The target is a RidA family protein from Vibrio superstes.

Target sequence: MPERLGEWNFVKILELGNYLMNHIQEKPLFSLGVSDNSVLVTAGCFDPKFKETESVYDQAMATFSVLDGVLAEAGLDKSNVMSASVWLPLRETCGNGPTIAADDAAEFNKAWNEYWGELAKPARDTVGVGFVFPEFLCEIKFIASHSKA

Starting minibinder sequence: DAQEMRIAANMLAYWKAKAEEAGDPKLAKIIEETLEGMKGDDAEQKRVYLKNLKKLLKYLPGVTEDQLKKLSASQLRNVLVYVVKQAVKDAEQ

Here is the predicted structure of the unmutated complex.
């Protein structure tokens, strides 16, 4: 289905022709990515089959596949990524309260290293969170630049 | 701008593959012709973009060919990338 059905006017055609904003995989409440002429910002992405995928490693790899699709739809690839935000569940108790489980961190870092391979890795932050569903083990957001080497 | 041209070509290549996966060879051919036309000068580019936009005008309801002819080659390219995206999404249904 076309995303912008309705009457167009010349002002709207000029705005489209000037490539002001590209909404990627637009949903009622958010877009999976938004890109302009400088950057792509993704939503926090996750494994669409998270209830069937029991490991952090597998959910991370599936999430990277989702992110690759958003990048590709923006005309980019993983070499354009500048920053990654990573959310992992608080499902271990250590010291002063809940924390990311050591095994989960290790599994995520394994997937992370495999995903980037020999490419330079982007900036990254990793934060422990409470997810809505207990099966939900990983969420990742990219910010990417349209610049290429 | 060379950066905009490279991004547009990558996006069109992505949608061409999706059109092929959706079983729409006519749309894939439109996209391929567009990619080839991008290699030409401004006049060749505008000719190809306008030709292919005419085939896909249903995605721009109320827009006339005369309005499109007023746009630059780069503006027409960006409009065509948008329209191609919409057409491929239809083919995937």
């Amino acid at each position: 289905m076309p995303e912008r059905l309705g009457e167009w006017n010349f002002v709207k055609i000029l705005e489209l022709g000037n490539y002001l904003m590209n909404h990627i995989q637009e949903k009622p409440l958010f877009s999976l990515g938004v890109s302009d002429n400088s950057v792509l910002v993704t939503a926090g992405c996750f494994d669409p089959k998270f209830k069937e995928t029991e490991s952090v490693y597998d959910q991370a790899m599936a999430t990277f596949s989702v992110l690759d699709g958003v990048l590709a739809e923006a005309g980019l690839d993983k070499s354009n990524v500048m920053s990654a935000s990573v959310w992992l569940p608080l499902r271990e108790t250590c010291g002063n309260g809940p924390t990311i489980a050591a095994d989960d961190a290790a599994e995520f870092n394994k997937a992370w290293n495999e995903y980037w391979g020999e490419l330079a890795k982007p900036a990254r932050d990793t934060v422990g969170v409470g997810f809505v569903f207990p099966e939900f083990l990983c969420e990742i957001k990219f910010i990417a630049s349209h610049s290429k080497a | 701008d060379a950066q905009e041209m490279r991004i547009a070509a990558n996006m069109l290549a992505y949608w061409k593959a999706k059109a092929e996966e959706a079983g729409d060879p006519k749309l894939a051919k439109i996209i391929e012709e567009t990619l080839e036309g991008m290699k030409g000068d401004d006049a060749e580019q505008k000719r190809v973009y306008l030709k292919n936009l005419k085939k896909l005008l249903k995605y721009l309801p109320g827009v006339t060919e005369d309005q499109l002819k007023k746009l630059s080659a780069s503006q027409l390219r960006n409009v065509l990338v948008y329209v191609v995206k919409q057409a491929v999404k239809d083919a995937e249904q």

All structures and changes in binding described here are computed predictions rather than measurements.

## Variant 1: Q93->D

The first mutation, Q93->D, places an acidic side chain at the binder's C-terminus. The starting design, which serves as the first reference, cannot be placed reliably on the target, so Q93 has no assignable contacts. Computed binding is essentially unchanged. The placement remains uncertain, and the mutation is not kept.

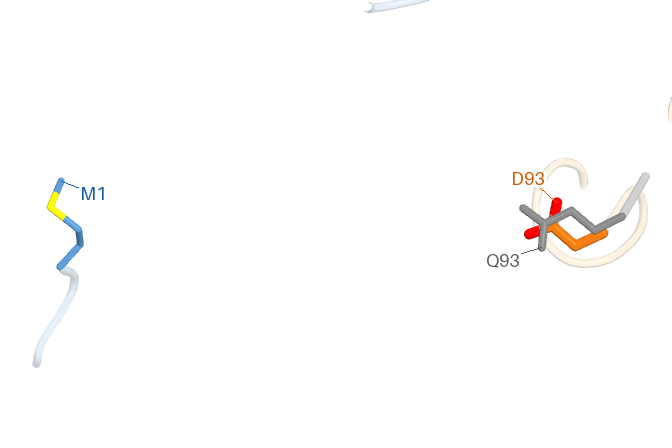
Binder mutation Q93->D with target M1, showing the old side chain in gray, the new one in orange and the target residue in blue. Only one of the repeated predictions is pictured each time, with dashes for its possible hydrogen bonds; only those that persist from model to model count as bonds in the text.

## Variant 2: L60->M

L60->M exchanges a branched hydrophobic residue in a binder loop for a more flexible one, again with no known partners for the original. The calculation has no real preference between the two. A dependable binding mode is still lacking, and the starting design remains the reference.

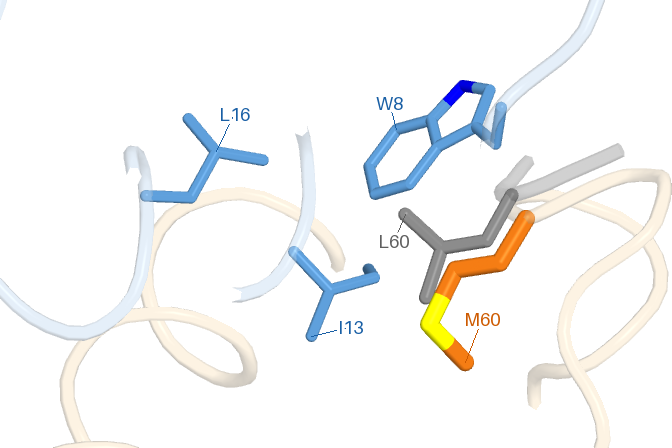
Binder mutation L60->M with target W8, I13 and L16.

## Variant 3: M11->I

In binder helix 1, M11->I replaces a methionine whose contacts are likewise undefined. This variant is predicted to bind more tightly and becomes the reference. The complex now has a credible arrangement, with I11 resting against target A74. A shorter, more rigid hydrophobic side chain may fit this small helical residue better, although there is no reliable earlier structure for comparison.

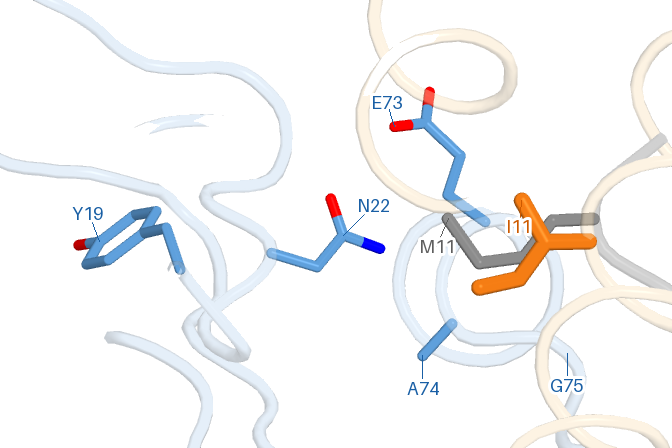
Binder mutation M11->I with target Y19, N22, E73, A74 and G75.

## Variant 4: G62->E and V63->I

G62->E and V63->I alter adjacent loop residues of the binder. G62 has no persistent partner, whereas V63 lies against target I13. Predicted binding stays level, and neither mutation is retained. E62 only grazes target L5, G6 and N9, while I63 touches both N9 and I13. Elsewhere, binder V79 gains contact with target I13 and binder K70 loses target F10, so gains and losses may cancel.

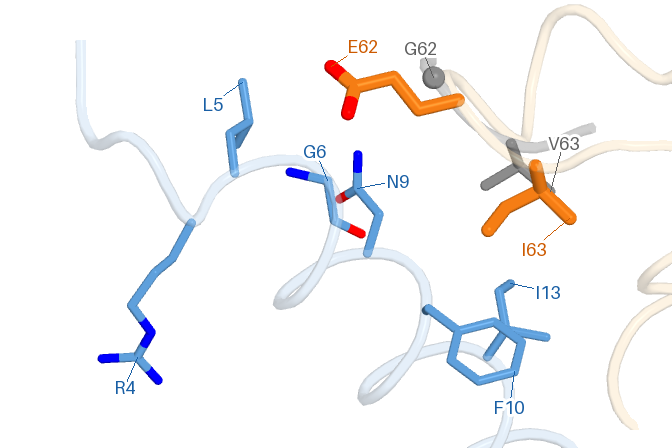
Binder mutations G62->E and V63->I with target L5, G6, N9, F10 and I13.

## Variant 5: Y14->F

Y14->F removes the hydroxyl from a helix 1 tyrosine that covers target A72 and E73. The variant is neither favored nor disfavored by the calculation, so Y14 stays. Phenylalanine keeps both partners, suggesting that the ring does the packing. More distant shifts, including a new hydrogen bond from the binder P61 backbone to target N9 and the separation of binder R6 from the like-charged target K148, bring no net advantage.

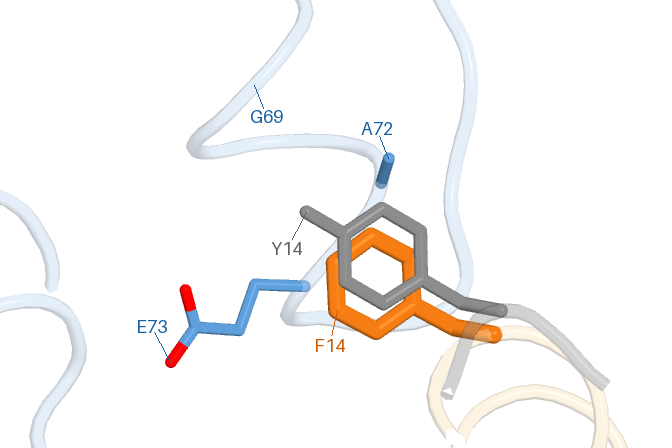
Binder mutation Y14->F with target G69, A72 and E73.

## Variant 6: E4->A

E4->A truncates a helix 1 glutamate that lies against the target loop residue N37 and hydrogen bonds to it. Computed binding goes up, and A4 joins I11 in the reference. Alanine scarcely reaches N37, so the contacts alone do not explain the gain. Possibly the hydrogen bond does not repay the cost of restraining and partly desolvating a glutamate, or alanine steadies the helix.

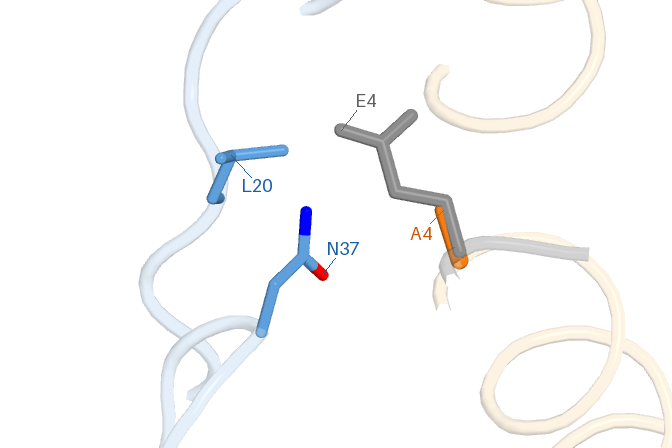
Binder mutation E4->A with target L20 and N37.

## Variant 7: I7->Q and N78->S

This variant combines I7->Q in helix 1 with N78->S in helix 5. I7 sits against target N37 and H146, and N78 contacts target G17 and hydrogen bonds to its backbone. The variant is predicted to bind more weakly and is discarded. Q7 forms hydrogen bonds to target H146 and the D36 backbone but gives up the packing against N37, while S78 stays on G17 without the hydrogen bond. Either burial of a polar group at position 7 or the lost bond at position 78 could be responsible.

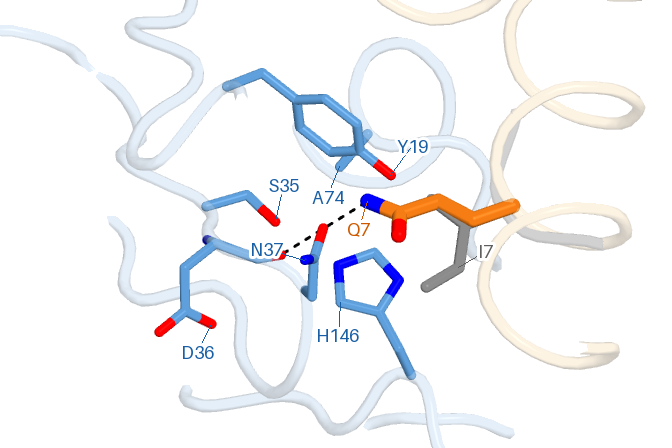
Binder mutation I7->Q with target Y19, S35, D36, N37, A74 and H146.

## Variant 8: Y82->M

Y82->M substitutes a flexible thioether for a helix 5 ring that leans on target L16. The calculation shows little difference, and the reference stands. M82 reaches target L20 as well as L16, and binder N78 also meets L20, but binder L71 loses target L14. This hydrophobic patch appears not to require an aromatic partner.

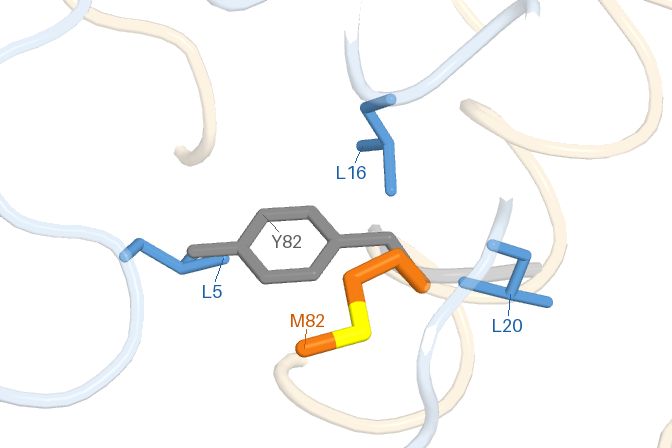
Binder mutation Y82->M with target L5, L16 and L20.

## Variant 9: K70->Q and V79->I

K70->Q removes a charge from helix 4, where the lysine touches target F10, and V79->I enlarges a helix 5 residue next to target L16. Computed binding holds steady, so both are set aside. Q70 maintains the F10 contact, I79 adds target G17, and binder L71 again parts from target L14. The extra methylene at position 79 seems to redistribute packing without improving it.

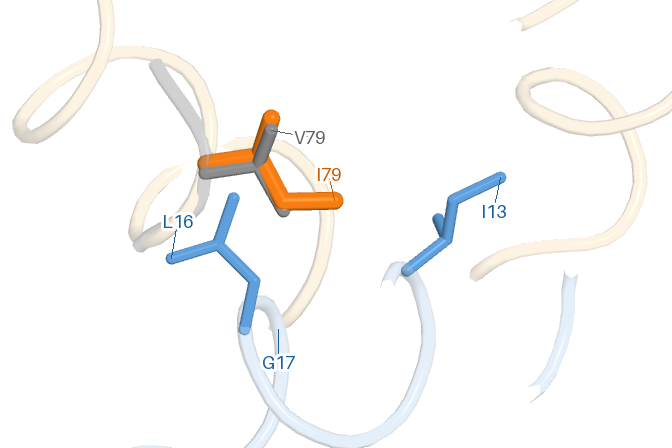
Binder mutation V79->I with target I13, L16 and G17.

## Variant 10: I11->S and L60->F

I11->S puts a small polar residue where helix 1 meets target A74, and L60->F puts a ring where the binder loop meets target I13. The pair is strongly disfavored by the calculation and is dropped. The binder no longer has a well-defined position, so new contacts cannot be assigned. Loss of the hydrophobic I11 is a plausible cause, given variant 3, but this variant alone cannot separate the two mutations.

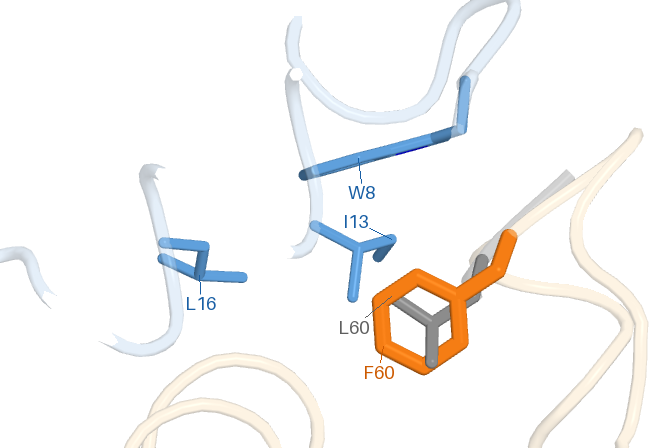
Binder mutation L60->F with target W8, I13 and L16.

## Variant 11: I7->V and A43->S

I7->V shortens the helix 1 side chain that contacts target N37 and H146, while A43->S changes a helix 3 residue with no lasting target contact. Computed binding goes up sharply, and both mutations enter the reference. V7 keeps the same partners, and S43 still has none. Binder N78 and V81 now reach target L20, whereas binder N10 loses its hydrogen bond to the target G75 backbone and binder I11 leaves A74. The smaller valine may let the binder settle with helix 5 closer to the target, although an indirect effect of S43 cannot be excluded.

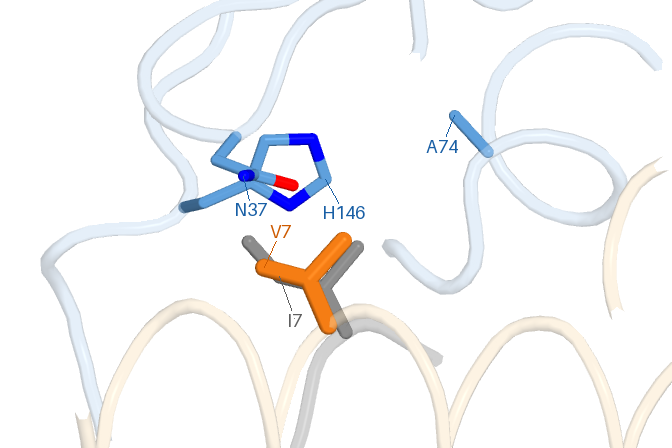
Binder mutation I7->V with target N37, A74 and H146.

## Variant 12: L60->F and Y82->M

L60->F and Y82->M now appear together, replacing the loop leucine on target I13 and the helix 5 tyrosine on target L16. Predicted binding is comparable to that of the reference, which is retained. Both new residues keep those partners and add target W8, and M82 extends to L20 and N22, while binder V81 loses L20. That F60 is tolerated here points to I11->S as the likelier liability in variant 10, though the backgrounds differ.

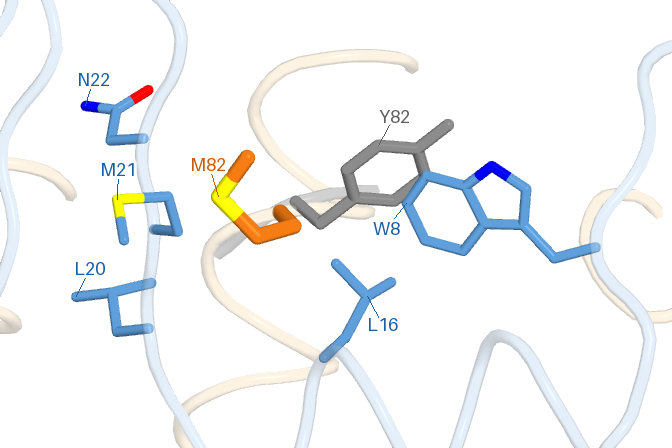
Binder mutation Y82->M with target W8, L16, L20, M21 and N22.

## Variant 13: Q67->V

In helix 4, Q67->V turns a polar neighbor of target F10 into a hydrophobic one. The calculation is indifferent to the exchange, and Q67 is kept. Valine also lies against F10, which suggests that this contact needs only some aliphatic surface, something either side chain can supply.

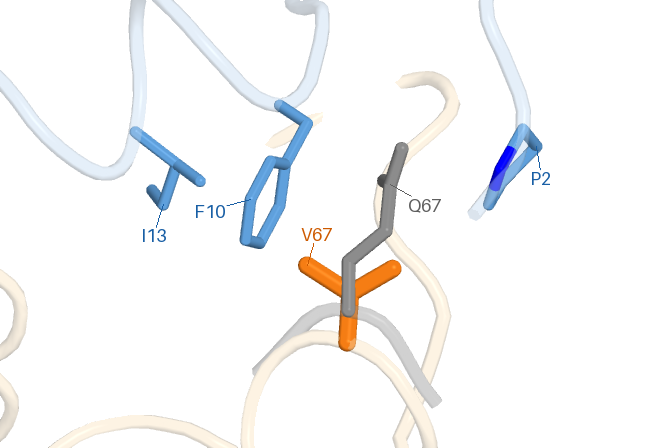
Binder mutation Q67->V with target P2, F10 and I13.

## Variant 14: L71->F

L71->F enlarges a binder loop residue that also touches target F10. The variant is predicted to bind about as tightly as the reference and is not adopted. F71 contacts target I13 and L14 in place of F10, apparently trading one hydrophobic contact surface for another of similar value.

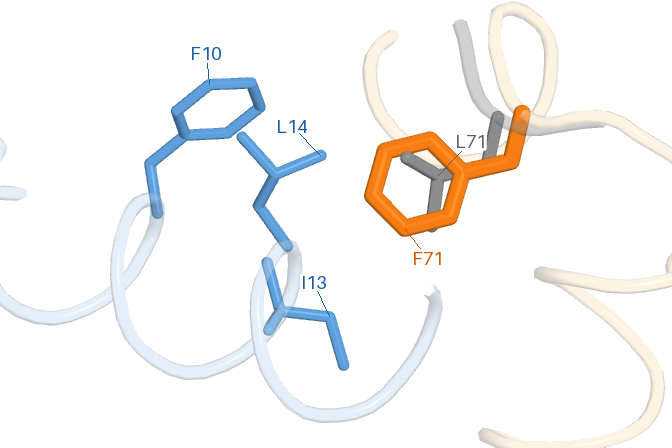
Binder mutation L71->F with target F10, I13 and L14.

## Variant 15: V63->A and Y82->P

V63->A trims the loop residue beside target I13, and Y82->P replaces the helix 5 ring beside target L16. Computed binding hardly moves, leaving the reference in place. Both smaller residues keep their partners, although binder L60 loses I13. Bulk at these positions therefore seems dispensable. Proline usually destabilizes a helix, and the contacts do not reveal why it is tolerated here.

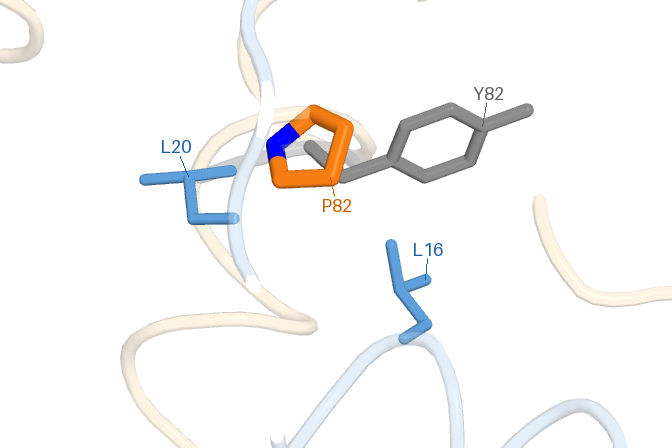
Binder mutation Y82->P with target L16 and L20.

## Variant 16: D24->A

D24->A removes a charge from a binder loop position with no consistent target contact. The mutation is neutral in the calculation and is not carried forward. A24 finds no partner either, as expected for a position away from the interface.

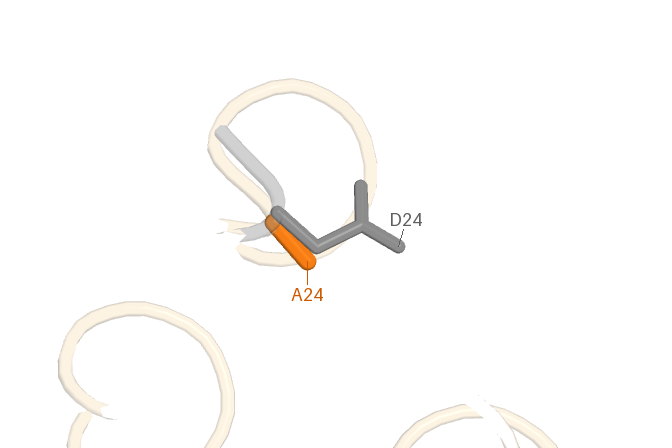
Binder mutation D24->A, with no target residue near enough to be drawn.

## The resulting design and the target's preferences

The best design overall is variant 11, which carries E4->A, I7->V, M11->I and A43->S. It is predicted to bind far more tightly than the starting design, and its interface is modelled with confidence.

Final sequence: DAQAMRVAANILAYWKAKAEEAGDPKLAKIIEETLEGMKGDDSEQKRVYLKNLKKLLKYLPGVTEDQLKKLSASQLRNVLVYVVKQAVKDAEQ

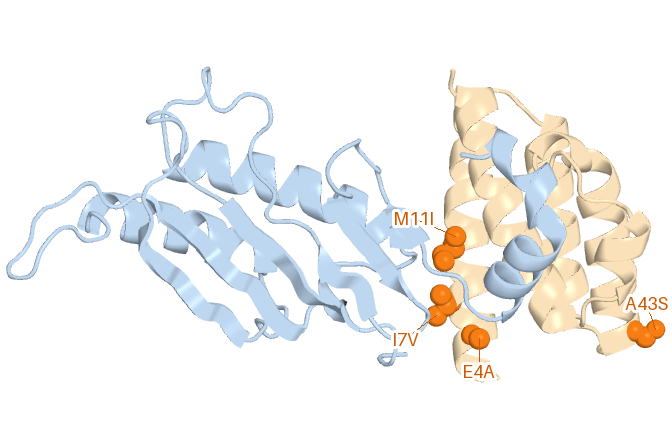
The final complex, with the target in pale blue, the binder in pale orange and the side chains that differ from the start as orange spheres.

Three parts of the binder carry the modelled interface. In helix 1, Q3 and V7 engage target N37 and H146, N10 meets G75, Y14 covers A72 and E73, and W15 also rests on E73. In the middle of the chain, binder L60 and V63 contact target I13, while Q67 and L71 contact target F10. In helix 5, V79, V81 and Y82 cover target L16 and L20. This helix also supplies polar anchors: Q75 hydrogen bonds to target N18, N78 to the G17 backbone, and K85 to N22 and the H23 backbone, with K85 also forming a salt bridge to target E73.

The predictions favor compact, nonpolar side chains along helix 1: alanine at position 4, isoleucine at position 11 and valine at position 7, the last tested only alongside S43. I11 is favored on its introduction even though it makes no steady contact in the final model. The target's hydrophobic surface from F10 to L20 is more permissive, accepting varied side chains with some nonpolar surface at binder positions 60, 63, 67, 71, 79 and 82, with no evident reward for added bulk. The calculations argue against polar residues at positions 7 and 11 and against shortening N78, with the reservation that each was tested together with a second mutation. On balance, they favor a close, mostly nonpolar fit of helix 1 over additional hydrogen bonds there, with the polar anchors of helix 5 left intact.